Scientist: The target is farnesyl pyrophosphate synthetase from Staphylococcus aureus.

Target sequence: MAKLNMNNEIKKVEQRLEKAIKSKDSVLEQASLHLLSSGGKRVRPAFVILSSQFGKDEQTSEQTYQVAVALELIHMATLVHDDVIDKSDKRRGKLTISKKWDQTTAILTGNFFIGIRT

Starting binder: HTFAEELLRRFGGEENGIRNAVDYAKEKYGFSDEAVALIRKIVDVQERLVAGASEASFDELSELQQKLSKVVKAPAQREAIRQFKLFVAIVS

Backbone model:
Amino acid sequence: MAKLNMNNEIKKVEQRLEKAIKSKDSVLEQASLHLLSSGGKRVRPAFVILSSQFGKDEQTSEQTYQVAVALELIHMATLVHDDVIDKSDKRRGKLTISKKWDQTTAILTGNFFIGIRT
Amino acid sequence: HTFAEELLRRFGGEENGIRNAVDYAKEKYGFSDEAVALIRKIVDVQERLVAGASEASFDELSELQQKLSKVVKAPAQREAIRQFKLFVAIVS
Repeated sequence: MAKLNMNNEIKKVEQRLEKAIKSKDSVLEQASLHLLSSGGKRVRPAFVILSSQFGKDEQTSEQTYQVAVALELIHMATLVHDDVIDKSDKRRGKLTISKKWDQTTAILTGNFFIGIRT
Repeated sequence: HTFAEELLRRFGGEENGIRNAVDYAKEKYGFSDEAVALIRKIVDVQERLVAGASEASFDELSELQQKLSKVVKAPAQREAIRQFKLFVAIVS
């Protein structure tokens, strides 16, 4: 099998994250996209993908991508909730959800990530 | 119950849990010293990536995993490695 392209694999995870955070509540979706677009390195998804590929010649499975998505959603929830607890104004050079919207929106957005079924 | 689930129960949330899990896996599955040294290097790179250290790369992980794959051939040991790596991803 050809060498795994981690940039492409991370892109596949990010596409699935974008679908997972869709909501009828436009504020929750906008806040979620704000954090998603802030440019995380996706280290935890990368670990999942690389670990699943140990000694394999096969394509990454959909279940592997869904595990990666689940772990990243939990990570994103912790970031949002930690920023609330720490009263942070910025993360990665951008306003936190608390600062751009309000504290209630930030808490609800983090809770939304935890509740997503993957 | 999977080996990853066993590792989560024994070492999940523990400081140095991943390092203790390497020692446990070595004892349980009889990994060679060469395999254990590679596993420890992989863990070291993963910890540096989580901490945001700039020099670690996914290419370095992939290279170390390929070396480990050449050293470990027994199917039970290979499956234990897959489960160990899943455990690490979960607790990181």

Colleague: Nothing here is measured in a lab; the structures and every outcome are computer predictions.

Scientist: The first round changes the binder's aspartate 59 to threonine, glutamine 65 to phenylalanine and arginine 82 to glutamine. What happens?

Colleague: On the target, Asp59 grazes Lys3, Gln65 hydrogen-bonds to Leu50's backbone and touches Phe54, and Arg82 rests on Phe54. The variant ranks worse. Thr59 and Gln82 make only faint contact, while Phe65 shifts to target Phe47 and Ser51. Its ring cannot keep the hydrogen bond and may be too bulky, though the substitutions share the blame.

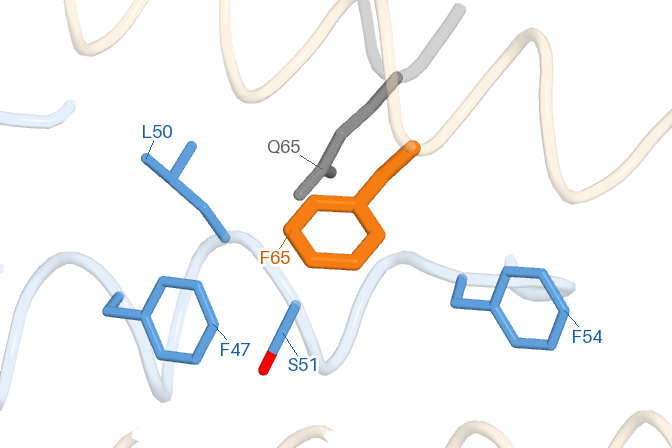
Glutamine 65 to phenylalanine near target Phe47, Leu50, Ser51 and Phe54, with the old side chain gray, the new orange and target residues blue. Dashes in these pictures mark polar contacts in a single prediction; the discussion ignores those that don't recur across predictions.

Scientist: What about phenylalanine 58 to arginine, serine 69 to tyrosine and alanine 89 to asparagine?

Colleague: Phe58 sits against target Ile10, Val43 and Ala46, Ser69 against Phe54, and Ala89 against Phe47 and Val48. Predicted binding is far weaker, with no reliable placement of the binder. Putting charged or polar groups against greasy surfaces is a plausible cause.

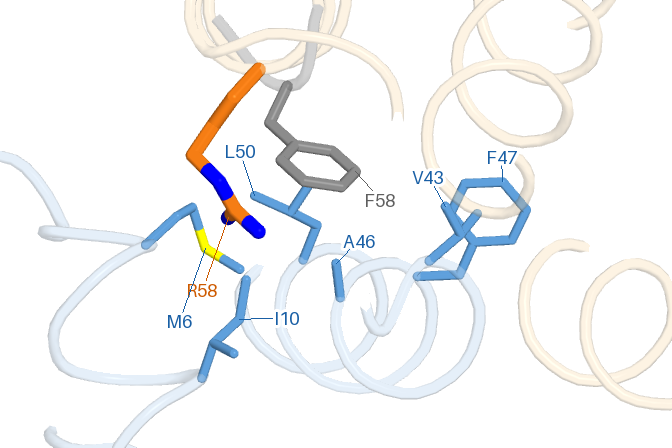
Phenylalanine 58 to arginine, overlaid on the earlier pose near target Ile10, Val43 and Ala46.

Scientist: And phenylalanine 58 to threonine with leucine 68 to lysine?

Colleague: Phe58 covers that same patch, and Leu68 lies on target Phe54. This is a much poorer predicted binder, again with an uncertain pose. Both substitutions give up hydrophobic surface, so either could be responsible.

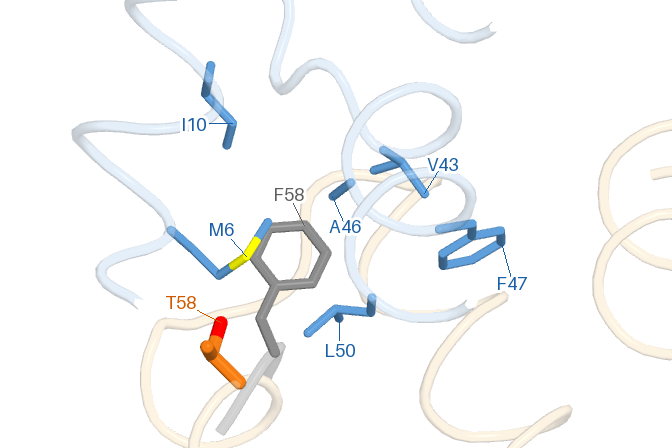
Phenylalanine 58 to threonine, overlaid on the earlier pose near target Ile10, Val43 and Ala46.

Scientist: Glutamine 65 to asparagine, alone?

Colleague: Gln65, in helix 4, reaches target Leu50 and Phe54. The modelled interaction gets stronger, making this the running best. Asn65 keeps only the packing on Leu50, but binder Ile42 now meets target Phe47, and binder Ser62 hydrogen-bonds to target Leu4's backbone. The shorter amide may let the helices settle better.

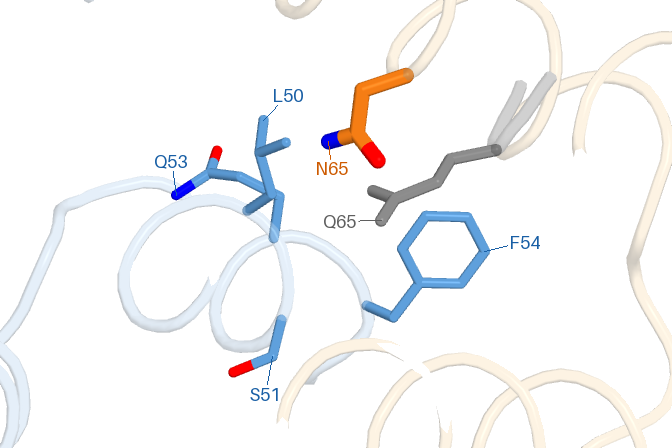
Glutamine 65 to asparagine near target Leu50 and Phe54.

Scientist: Next are glutamine 46 to arginine and lysine 85 to arginine.

Colleague: Gln46 touches target Phe47, and Lys85 lies across Phe47, Leu50 and Ser51. The pair is predicted to strengthen binding and is carried forward. Both arginines keep those contacts, and Arg85 adds a hydrogen bond to Leu50's backbone. Binder Asp59 also bonds to target Asn7. These bonds may help, but neither substitution is isolated.

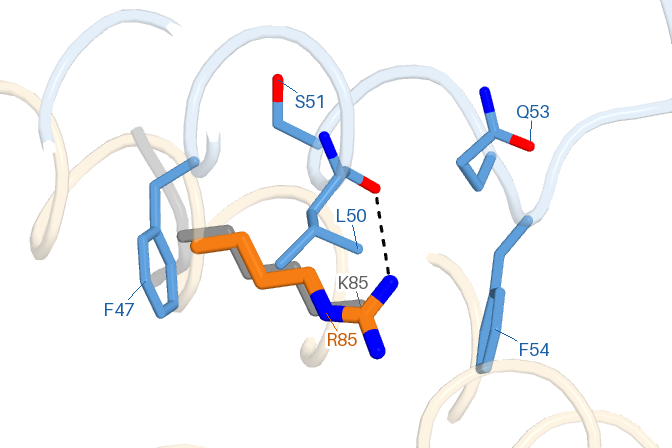
Lysine 85 to arginine near target Phe47, Leu50 and Ser51.

Scientist: How about glutamate 27 to glutamine, isoleucine 81 to valine and arginine 85 to leucine?

Colleague: Glu27 has no lasting target contact, Ile81 touches target Phe54, and Arg85 has its new bond. The design is predicted to bind more tightly and becomes the running best. Gln27 stays clear and Val81 keeps Phe54. Leu85 loses the bond but spans target Phe47, Leu50, Ser51 and Phe54, while binder Asn65 and Arg78 bond to the backbone of target Leu50 and Gln53, respectively. Leucine plausibly suits this largely nonpolar surface, though credit is shared.

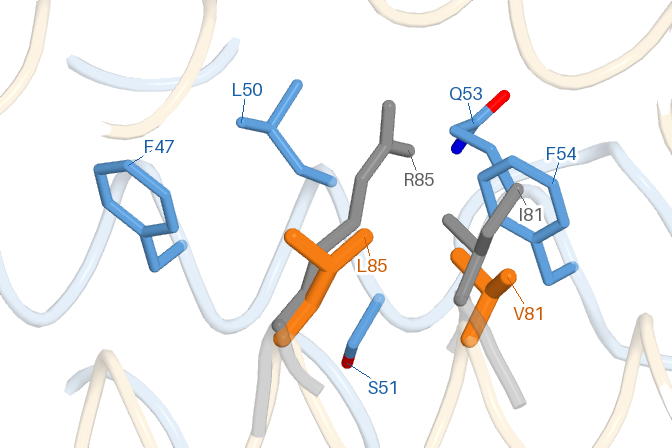
Arginine 85 to leucine and isoleucine 81 to valine near target Phe47, Leu50 and Phe54.

Scientist: Then leucine 86 to methionine, valine 88 to proline and alanine 89 to isoleucine?

Colleague: All are in helix 5. On the target, Leu86 brushes Val48 and Ser51, Val88 touches Phe47, and Ala89 nestles against Arg44, Phe47 and Val48. The modelled interaction gets weaker. Met86 settles on Ser51 and the other two keep their partners, but binder Ile90 leaves target Leu71. Proline may distort the helix, or isoleucine may crowd alanine's spot.

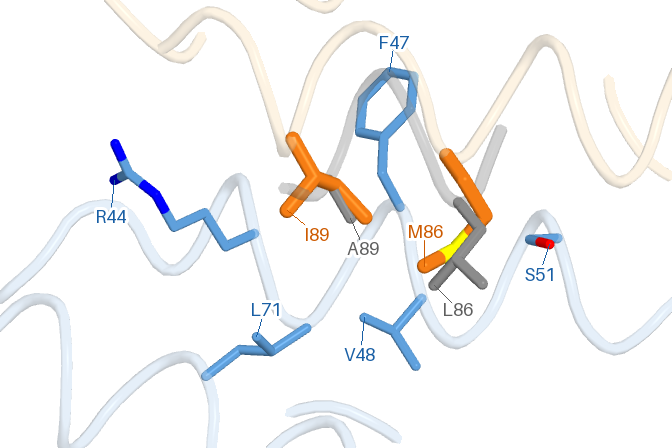
Alanine 89 to isoleucine and leucine 86 to methionine near target Arg44, Phe47, Val48 and Ser51.

Scientist: What does arginine 82 to alanine do?

Colleague: Arg82 leans on target Ser51 and Phe54. Predicted binding hardly changes, so the running best stands. Ala82 loses that packing, but its backbone hydrogen-bonds to Ser51. The long side chain seems dispensable.

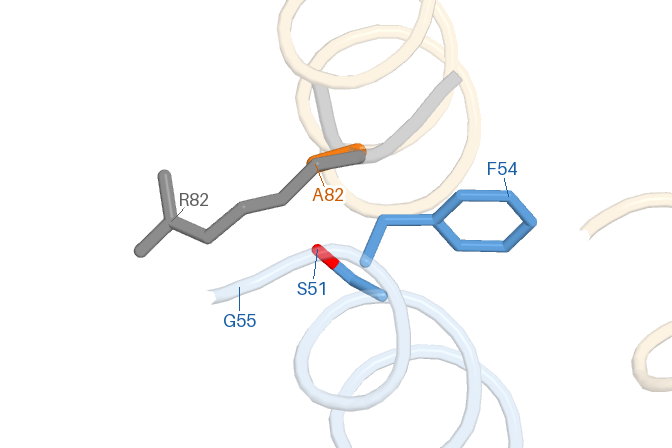
Arginine 82 to alanine near target Ser51 and Phe54.

Scientist: Phenylalanine 58 to tryptophan?

Colleague: Phe58 now contacts target Met6, Ile10 and Ala46. The variant ranks about the same. Trp58 keeps Met6 and Ala46 but loses Ile10. Given the arginine and threonine rounds, a large hydrophobic side chain may be what matters.

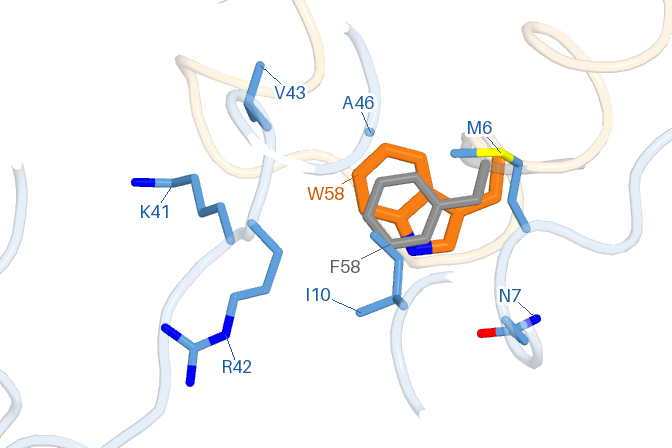
Phenylalanine 58 to tryptophan near target Met6, Ile10 and Ala46.

Scientist: And arginine 46 to tryptophan?

Colleague: Arg46, in helix 3, lies against target Phe47. The modelled interaction holds steady. Trp46 covers the same ring, suggesting that the contact needs no positive charge.

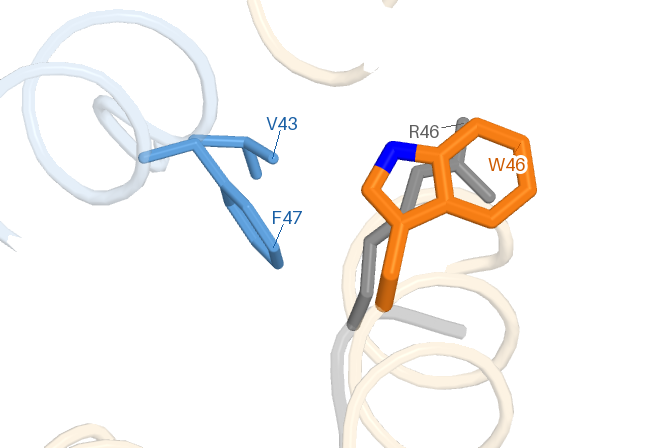
Arginine 46 to tryptophan near target Val43 and Phe47.

Scientist: What about serine 69 to glycine?

Colleague: Ser69 touches target Met1 and Phe54. There is little predicted difference. Gly69 only skims them, and binder Arg78 loses its bond to target Gln53, so these contacts probably contribute little.

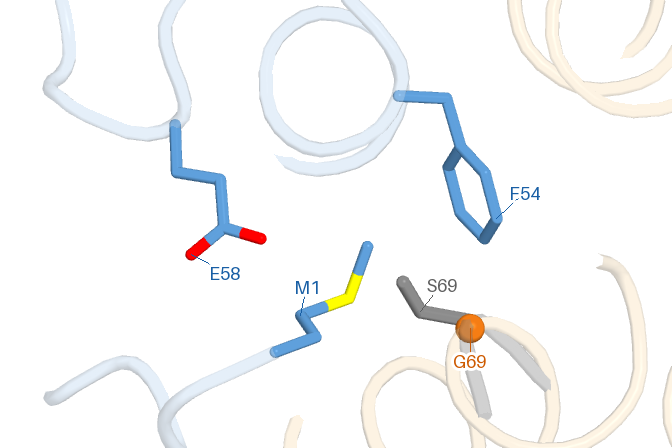
Serine 69 to glycine near target Met1 and Phe54.

Scientist: Glutamate 55 to aspartate with glutamine 66 to serine?

Colleague: Glu55 just reaches target Asn7, and Gln66 grazes Met1 and Lys3. The ranking is essentially unchanged. Neither shorter side chain keeps a steady contact, but there was apparently little to lose.

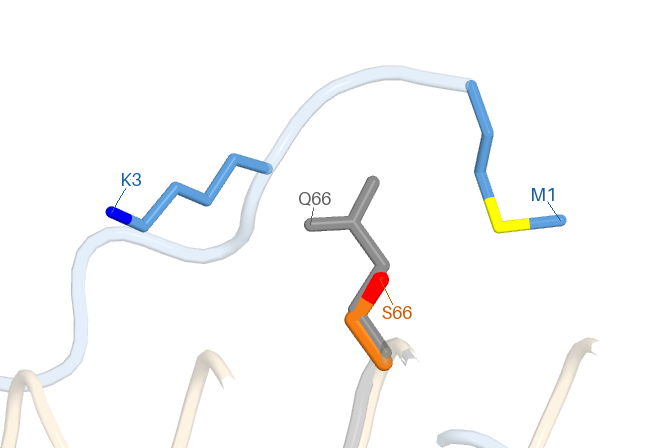
Glutamine 66 to serine near target Met1 and Lys3.

Scientist: How do leucine 49 to isoleucine and glutamate 55 to phenylalanine fare?

Colleague: Leu49 brushes target Lys41 and Val43, and Glu55 brushes Asn7. This is an equally good predicted binder. Ile49 sits more firmly on both partners, while Phe55 finds none. Both positions may be too peripheral to matter.

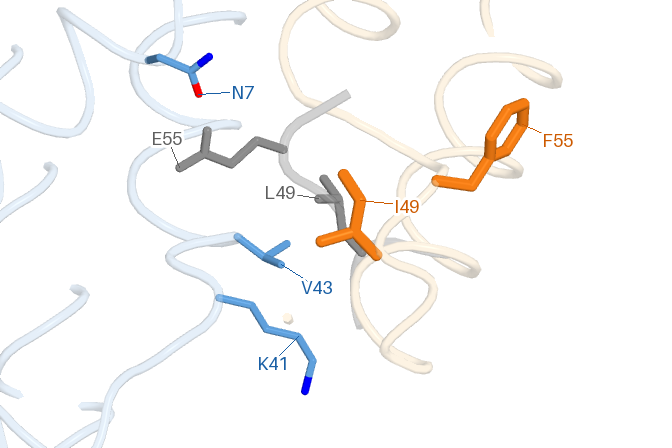
Leucine 49 to isoleucine and glutamate 55 to phenylalanine near target Asn7, Lys41 and Val43.

Scientist: Now glutamate 55 to methionine and leucine 68 to methionine.

Colleague: Glu55 is marginal at target Asn7, while Leu68 rests on Phe54. Predicted binding stays level. Met55 makes no lasting contact, and Met68 keeps Phe54, probably because it preserves leucine's nonpolar character, unlike the earlier lysine.

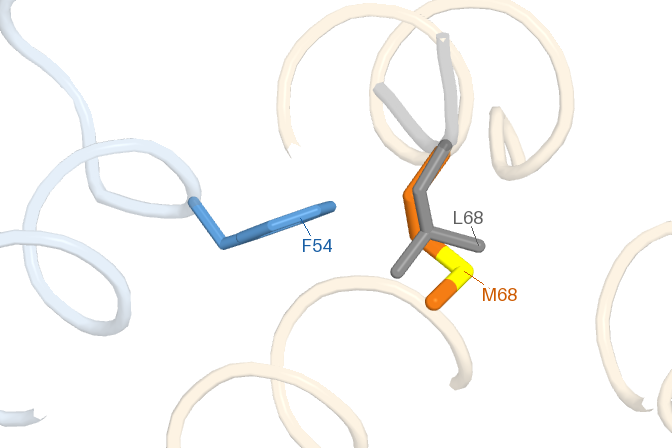
Leucine 68 to methionine near target Phe54.

Scientist: Glutamate 55 to aspartate, serine 62 to alanine and serine 69 to alanine?

Colleague: Glu55 skims target Asn7, Ser62 hydrogen-bonds to Leu4's backbone, and Ser69 touches Met1 and Phe54. The modelled interaction is much the same. Asp55 loses touch, Ala69 keeps Phe54, and Ala62 simply packs against Leu4, so that bond looks optional.

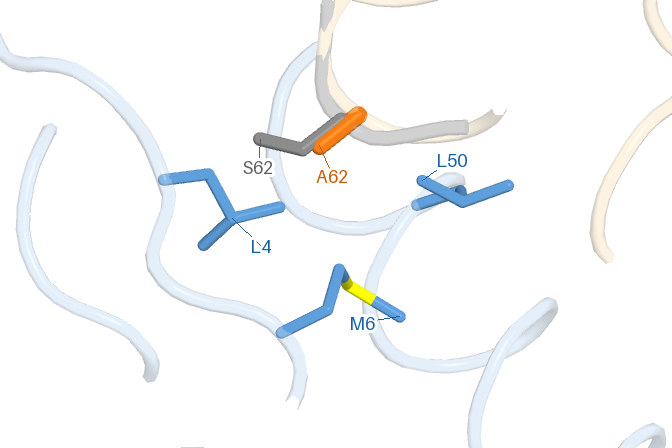
Serine 62 to alanine near target Leu4, Met6 and Leu50.

Scientist: What of arginine 78 to lysine with leucine 85 to phenylalanine?

Colleague: Arg78 bonds to target Gln53's backbone and touches Phe54, and Leu85 spans target Phe47, Leu50, Ser51 and Phe54. The pair ranks no differently. Lys78 instead forms a salt bridge with target Glu58, and Phe85 keeps leucine's partners. Binder Asn65 loses its backbone bond, so gains and losses may cancel.

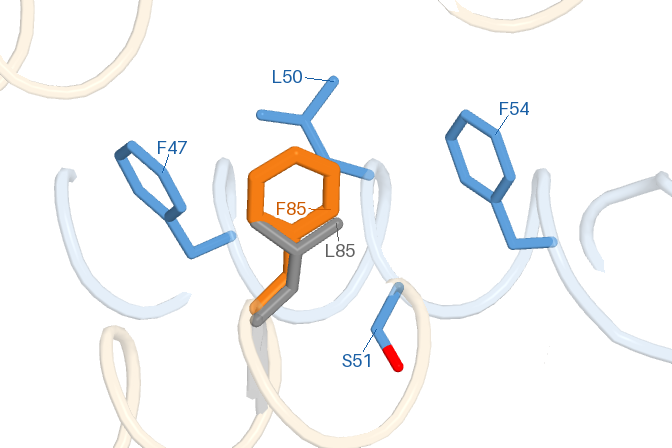
Leucine 85 to phenylalanine near target Phe47, Leu50, Ser51 and Phe54.

Scientist: Leucine 49 to isoleucine, valine 50 to isoleucine and leucine 61 to phenylalanine?

Colleague: On the target, Leu49 grazes Lys41 and Val43, Val50 touches Val43, and Leu61 covers Phe47 and Leu50. Predicted binding barely moves. Ile49 packs closer and Ile50 more loosely. Phe61 adds target Ala46 as binder Phe58 loses it, so the extra bulk seems only to redistribute contact.

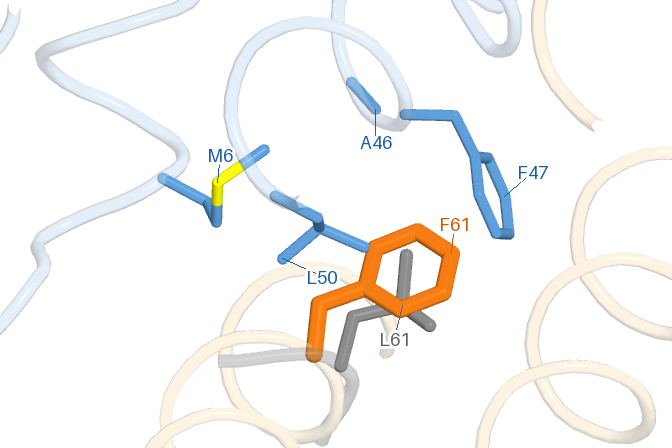
Leucine 61 to phenylalanine near target Ala46, Phe47 and Leu50.

Scientist: And leucine 49 to phenylalanine with arginine 78 to methionine?

Colleague: Leu49 lightly touches target Lys41 and Val43, while Arg78 holds Gln53's backbone and Phe54. The design ranks about equally. Phe49 presses on both partners, and Met78 loses the bond and only grazes Phe54. The effects may offset, or both may be small.

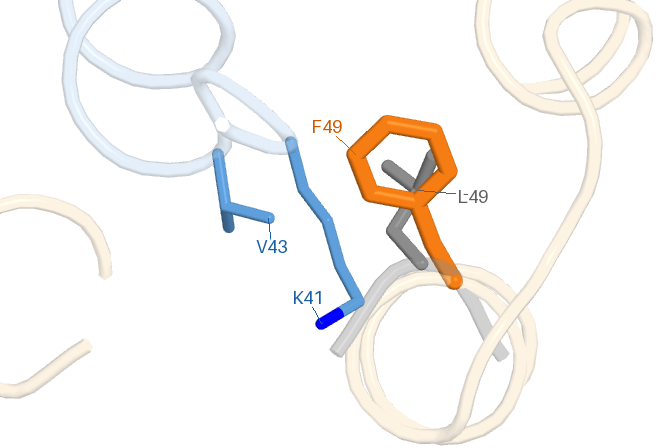
Leucine 49 to phenylalanine near target Lys41 and Val43.

Scientist: Which design is best overall?

Colleague: The sixth round's, which is predicted to bind far more tightly than the start, with a confidently modelled interface. It carries Gln27, Arg46, Asn65, Val81 and Leu85.

Final binder: HTFAEELLRRFGGEENGIRNAVDYAKQKYGFSDEAVALIRKIVDVRERLVAGASEASFDELSELNQKLSKVVKAPAQREAVRQFLLFVAIVS

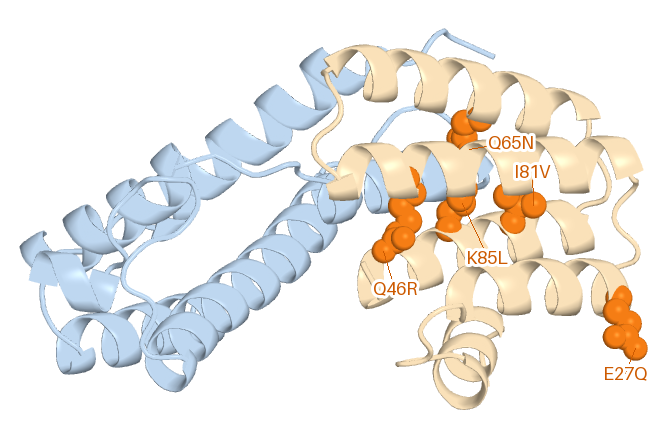
The final complex, with the target pale blue, the binder pale orange and side chains that differ from the start as orange spheres.

Scientist: So what does this target want?

Colleague: The predictions favor nonpolar cover for the target's Phe47, Leu50 and Phe54, and for its Met6, Ile10 and Ala46 patch. On the binder, that means an aromatic at 58, leucine or phenylalanine at 61 and 85, and leucine or methionine at 68. Asparagine is favored at 65, the only gain traced to a single substitution. Positions 46, 49, 55, 66, 78 and 82 look tolerant.

The predictions argue against polar or charged residues at 58 and 68, a ring at 65, proline at 88, and enlarging 69 or 89, although each warning comes from substitutions made in combination.